Nanobody Recognition of a DeoR-Type Helix-Turn-Helix Protein

The target, from an HTH deoR-type domain-containing protein of an unclassified Marinomonas: MKQTDNGIKKRALIATNERRQKILFLVEIEGEVSSHQLSQRFKISEKAIVRDLTTLEEANLLRQTSDGARCRE

The starting nanobody (VHH): QVQLVESGGGLVQPGGSLRLSCAASGSIFSRSVMGWYRQAPGKQRELVAHILSRGIGFYADSVKGRFTISRDNAKNTVYLQMNSLKPEDTAVYYCNEILVSFRGDTLSLDPREDSWGQGTQVTVSS

Predicted starting complex, target first:
Amino acid sequence: MKQTDNGIKKRALIATNERRQKILFLVEIEGEVSSHQLSQRFKISEKAIVRDLTTLEEANLLRQTSDGARCRE
Amino acid sequence: QVQLVESGGGLVQPGGSLRLSCAASGSIFSRSVMGWYRQAPGKQRELVAHILSRGIGFYADSVKGRFTISRDNAKNTVYLQMNSLKPEDTAVYYCNEILVSFRGDTLSLDPREDSWGQGTQVTVSS
Repeated sequence: MKQTDNGIKKRALIATNERRQKILFLVEIEGEVSSHQLSQRFKISEKAIVRDLTTLEEANLLRQTSDGARCRE
Repeated sequence: QVQLVESGGGLVQPGGSLRLSCAASGSIFSRSVMGWYRQAPGKQRELVAHILSRGIGFYADSVKGRFTISRDNAKNTVYLQMNSLKPEDTAVYYCNEILVSFRGDTLSLDPREDSWGQGTQVTVSS
């Protein structure tokens, strides 16, 4: 997926949430992460994690899987 | 072994624009996280922006909305477009690889200390 849809939209989403930035770095490093793993790492509910992943996918920064997320192509 | 050469700095009036380039020679990994740092006289070097291998950029609060980091992996080059420049942006700008690690939920972003280039001077004055 192209990163150029709207640089302002991407920057705004990333800039407002430190946890979302960390999720992107984890996906960069590990390729794929699970919602359970993220929930344990950040000590928050999986529901909160899924909200973060949905926000990041809507911004085209990752792809959700059935149980987590991975890098976009 | 990896050498980083910054360019594109100069003297510009407030409100002006500059585009910095960072060319890597030797080997560079297209999977690397790259960053731009700056150091003003008498201050510590600070991370200004960084970019993931896939082109997702992150910015310090002081430059959000004005600076844009980008990369061309085929040319082993990272760019920093600087718009709406202010006198407080005056500094020597450096690029570097960023080593990313986690311990628990703690993110560490550490520059590769053995690869700093000479930097490029940006001066913003009326």

The site is largely helical and centres on target F25, which is surrounded by side chains from all three binding loops. The binder's CDR2 also reaches target L24, E28, L61, C71 and R72, while CDR3 meets target K22, L26, I29, R41 and F42. Numbering is sequential along each chain and follows no antibody scheme. All structures and shifts in binding described here are predictions, not measurements.

1. Changing S to V at position 32 and L to F at position 52 gives a variant that ranks worse than the starting design, which remains the current lead. Binder S32 has no steady contact to lose, whereas L52 rests against target F25 and E28. The variant cannot be placed reliably, so the cause is unclear.

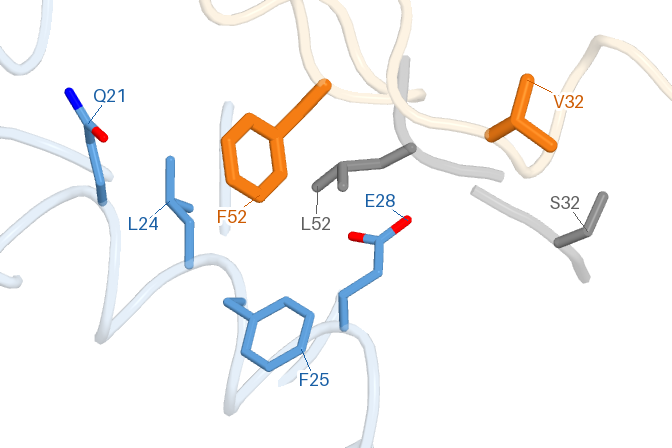
S to V at position 32 and L to F at position 52 (old side chains gray, new orange), with target Q21, L24, F25 and E28 (blue). Each close-up shows one of several predicted models, with close polar atoms joined by dashes; the text goes by what most predictions agree on, which may be fewer bonds.

2. With S to V at position 32 and R to W at position 54, the design ranks better and becomes the current lead. Binder R54 meets only target C71 and R72. The tryptophan also covers target L24, V27 and E28 and hydrogen-bonds to the L61 backbone. Its broad ring probably explains the gain, since binder V32 merely grazes target E28, but the changes are not tested separately.

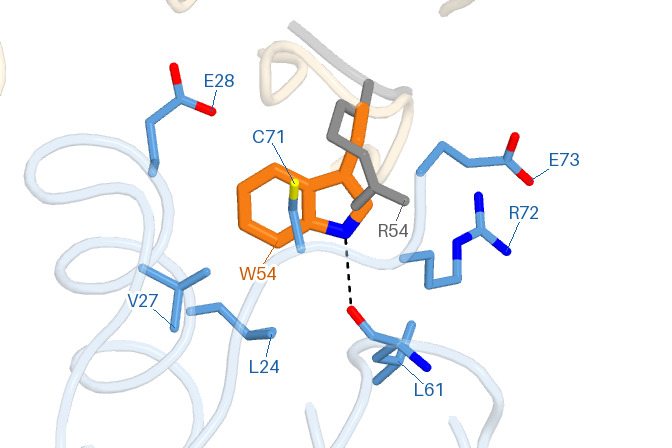
R to W at position 54, with target L24, V27, E28, L61, C71, R72 and E73.

3. Pairing S to R at position 53 with W to R at position 54 ranks far worse. Binder S53 hydrogen-bonds to target E28 through both backbone and side chain. No dependable complex emerges, plausibly because arginine reproduces neither that close fit nor the tryptophan's packing.

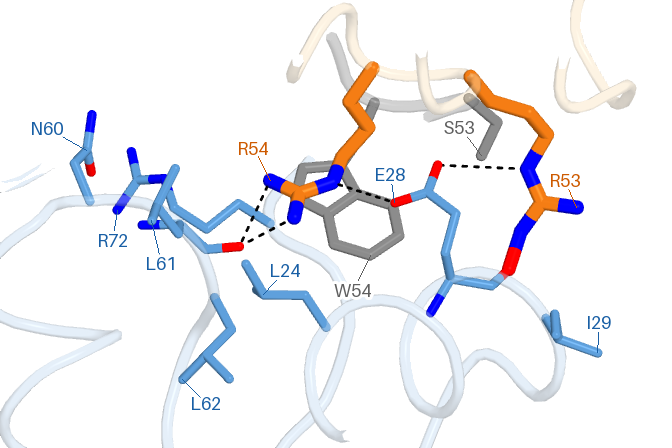
S to R at position 53 and W to R at position 54, with target residues including L24, E28, L61 and R72.

4. A variant carrying L to Y at position 52 and L to M at position 109 ranks worse. Both positions keep their target partners: L24, F25 and E28 for the first, F25 for the second. Despite some gains nearby, binder W54 loses target L24 and binder F58 loses target F25, suggesting that the tyrosine displaces its neighbours.

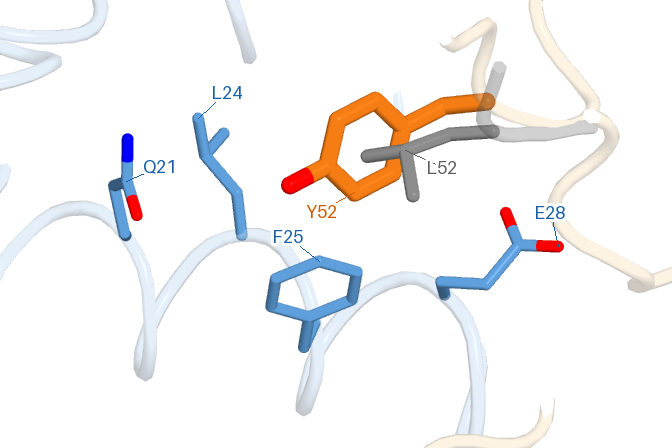
L to Y at position 52, with target Q21, L24, F25 and E28.

5. After W to V at position 54 and F to P at position 102, the design ranks far worse. The changes remove the ring spanning the CDR2 patch and the ring lying on target K22, F25, L26 and I29. No reliable arrangement is found, and either loss could be responsible.

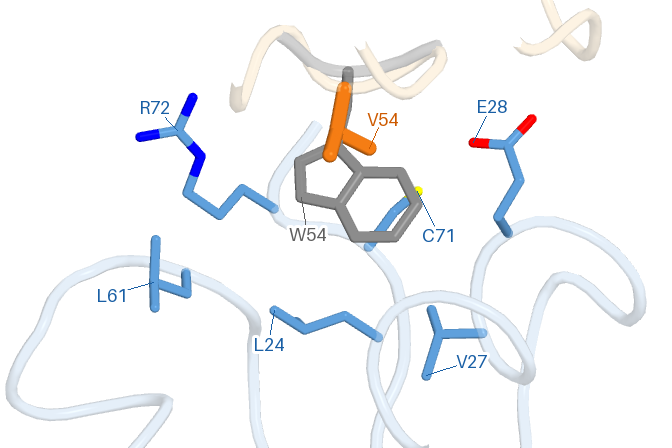
W to V at position 54, overlaid on the earlier design's pose, with target L24, V27, E28, L61, C71 and R72.

6. Combining L to F at position 52 with T to Q at position 106 ranks far better, and both changes are kept. Like the leucine, binder F52 contacts target L24, F25 and E28, perhaps filling the space more fully, while position 106 still only brushes target K22. Binder V33 regains target F25, and binder F58 trades it for target L61. The same phenylalanine ranks worse in variant 1, so any benefit may depend on binder W54 or Q106.

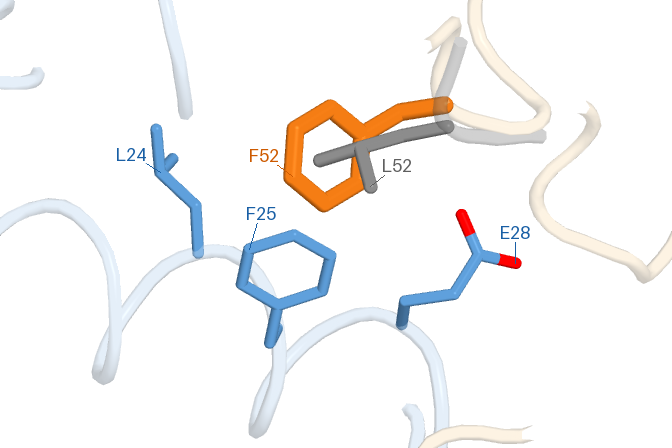
L to F at position 52, with target L24, F25 and E28.

7. Changing L to I at position 107 and L to V at position 109 ranks far worse. Both leucines lie against target F25, and the first also reaches target K22. Side chains that branch nearer the backbone may fit poorly here, although the model is too uncertain to show it.

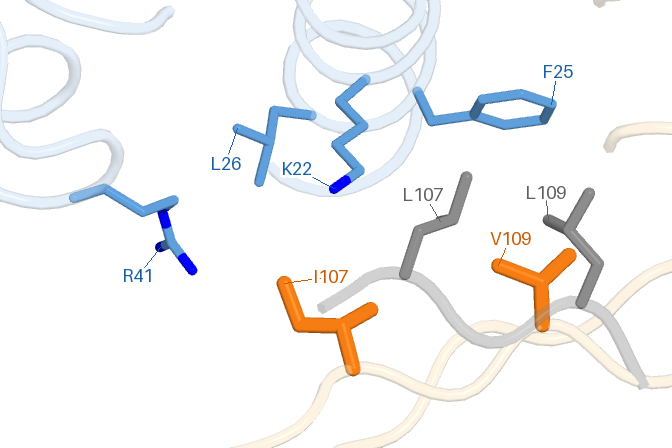
L to I at position 107 and L to V at position 109, overlaid on the earlier design's pose, with target K22, F25, L26 and R41.

8. The variant with I to D at position 28 and D to T at position 110 ranks better and takes over as the current lead. Neither position touches the target steadily before or after, so contacts do not explain the gain.

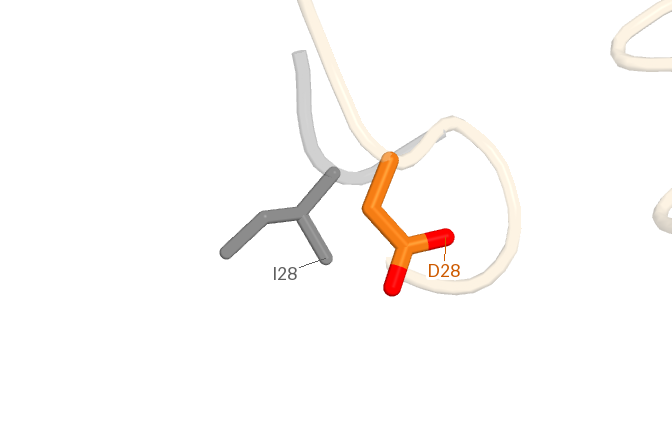
I to D at position 28, with no target residue near enough to draw.

9. With F to M at position 58 and D to V at position 105, the design ranks worse. Binder F58 covers target A15, L24 and L61, whereas methionine only skims L24. The valine keeps the backbone hydrogen bond to target K22 and the packing against F42, and adds R41. The missing ring seems the likelier cost, especially as binder W54 and I56 also lose some packing.

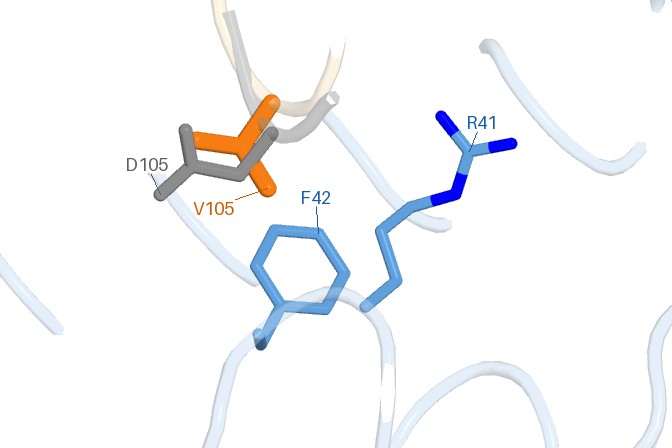
D to V at position 105, with target R41 and F42.

10. Together, F to Q at position 52 and D to G at position 105 rank far worse. The variant has no trustworthy placement. A polar amide probably suits target L24 and F25 poorly, and glycine may loosen the loop where it hydrogen-bonds to target K22.

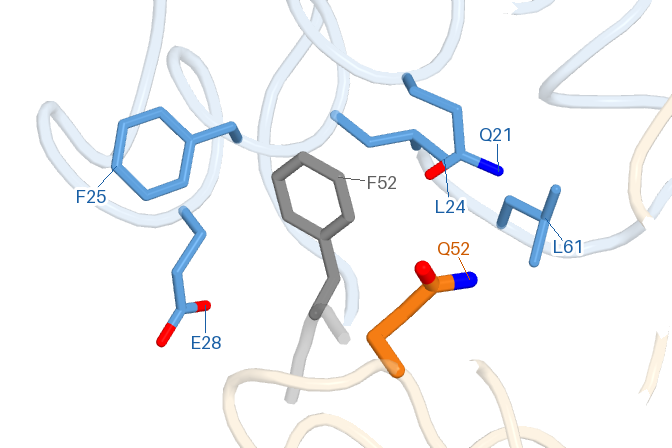
F to Q at position 52, with target Q21, L24, F25, E28 and L61.

11. Introducing F to D at position 52 and G to S at position 104 ranks far worse. The complex is unresolved, but aspartate would put a negative charge beside target E28 and its nonpolar neighbours. Serine may also disturb the backbone hydrogen bond from binder G104 to target R41.

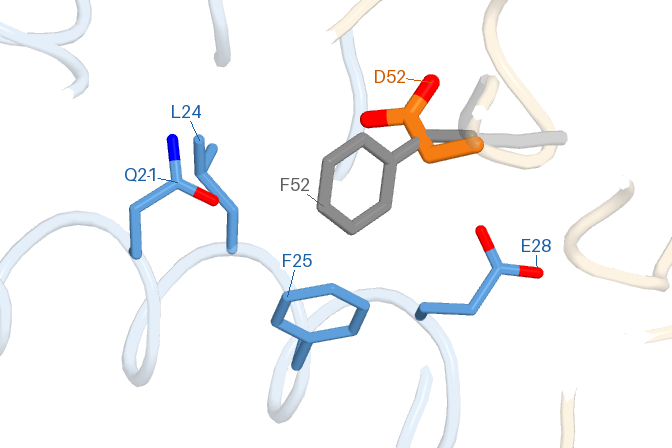
F to D at position 52, overlaid on the earlier design's pose, with target Q21, L24, F25 and E28.

12. A variant with V to A at position 33 and I to L at position 56 ranks far worse. Binder V33 sits against target F25 and E28, and binder I56 against target L24 and L61. That such mild changes leave no convincing complex suggests that size or branching matters at one or both positions.

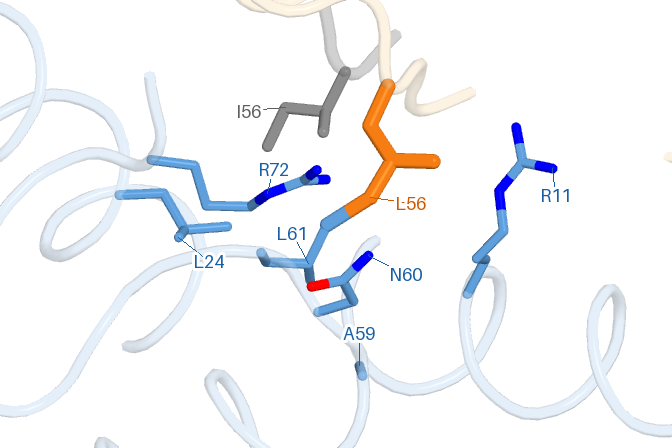
I to L at position 56, with target R11, L24, A59, N60, L61 and R72.

13. Changing V to L at position 32 and I to T at position 56 ranks far worse. Position 32 remains marginal, while the smaller, more polar threonine keeps target L61 but loses L24. Binder W54 also loses target L24 and its hydrogen bond to L61, and binder V33 leaves target F25. These side chains appear to support one another.

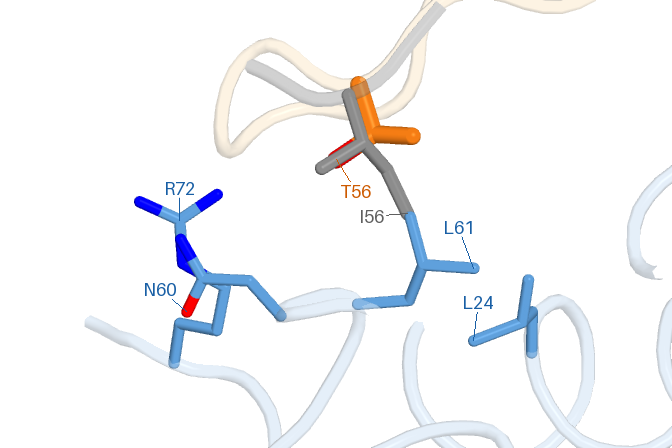
I to T at position 56, with target L24, N60, L61 and R72.

14. Given H to L at position 50 and G to Q at position 104, the design ranks far worse. Leucine still meets target F25, but the backbone hydrogen bond from position 104 to target R41 disappears. The binder shifts, and its W54 and I56 leave target L24. Glycine may permit a loop shape that glutamine resists.

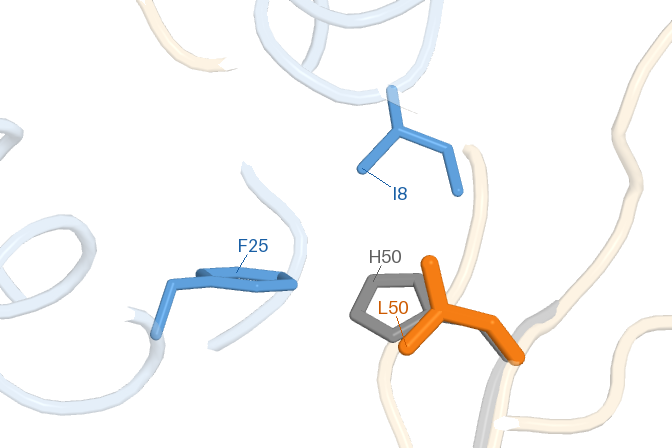
H to L at position 50, with the old binder overlaid on the new pose beside target I8 and F25.

15. The pairing of F to Y at position 58 and G to N at position 104 ranks far worse. No firm placement results. The added hydroxyl may be unwelcome among target A15, L24 and L61, or the loop may again need its glycine.

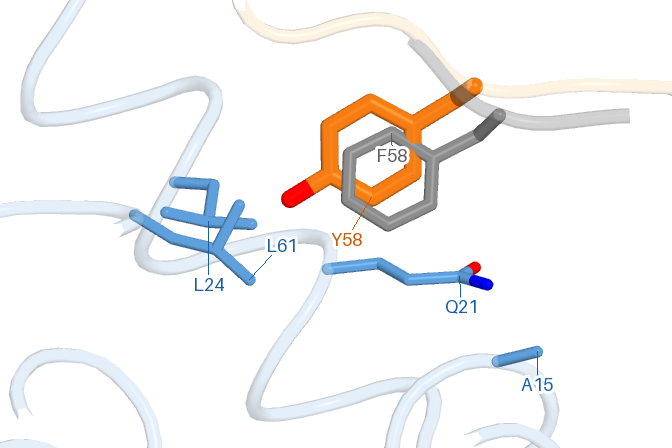
F to Y at position 58, with target A15, Q21, L24 and L61.

16. With F to Y at position 52 and F to L at position 58, the variant ranks far worse. Tyrosine keeps the same partners, but leucine meets target A15 and Q21 and gives up L24 and L61. Binder I56 also loses target L24, so thinner coverage of this nonpolar patch is a likely cause.

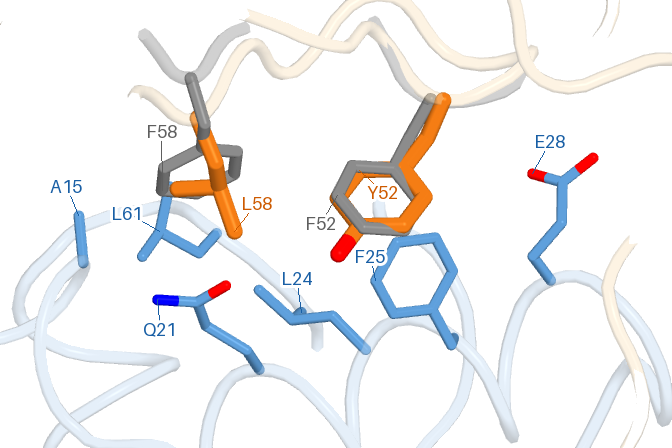
F to Y at position 52 and F to L at position 58, with target A15, Q21, L24, F25, E28 and L61.

17. Changing F to I at position 102 and L to Q at position 109 ranks worse. Isoleucine retains target F25, L26 and I29 but no longer reaches K22. Glutamine still lies against target F25, though it is more polar than leucine. Either difference could account for the decline.

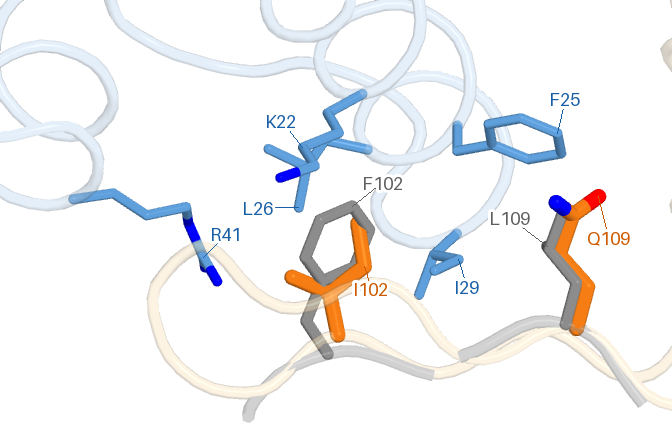
F to I at position 102 and L to Q at position 109, with target K22, F25, L26, I29 and R41.

The best design overall is variant 8, which carries D28, V32, F52, W54, Q106 and T110. It ranks far better than the start, and its interface is predicted with confidence.

Its sequence: QVQLVESGGGLVQPGGSLRLSCAASGSDFSRVVMGWYRQAPGKQRELVAHIFSWGIGFYADSVKGRFTISRDNAKNTVYLQMNSLKPEDTAVYYCNEILVSFRGDQLSLTPREDSWGQGTQVTVSS

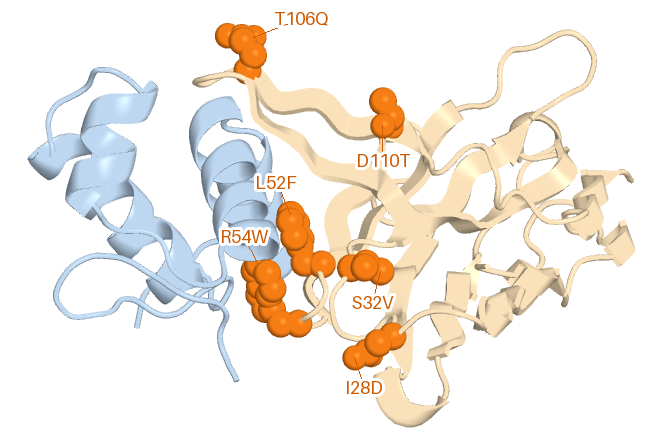
The final complex, with the target pale blue, the binder pale orange and side chains that differ from the start as orange spheres.

The predictions favor a binder that encloses target F25 in closely fitted, mostly nonpolar side chains: V33, H50, F52, V100, F102, L107 and L109. Over target L24 and L61, they favor tryptophan at position 54, isoleucine at 56 and phenylalanine at 58. Hydrogen bonds complete the fit, linking binder S53 to target E28, binder W54 to the target L61 backbone, and the backbones of binder G104 and D105 to target R41 and K22, respectively.

Because the changes come in pairs, preferences at single positions remain inferences. The predictions favor phenylalanine at position 52 in the company of W54 and Q106, a small hydrogen-bonding side chain at 53 and glycine at 104. They disfavor polar or charged replacements at 52, loss of the rings at 54, 58 and 102, and even seemingly conservative changes at 33, 56, 58, 107 and 109.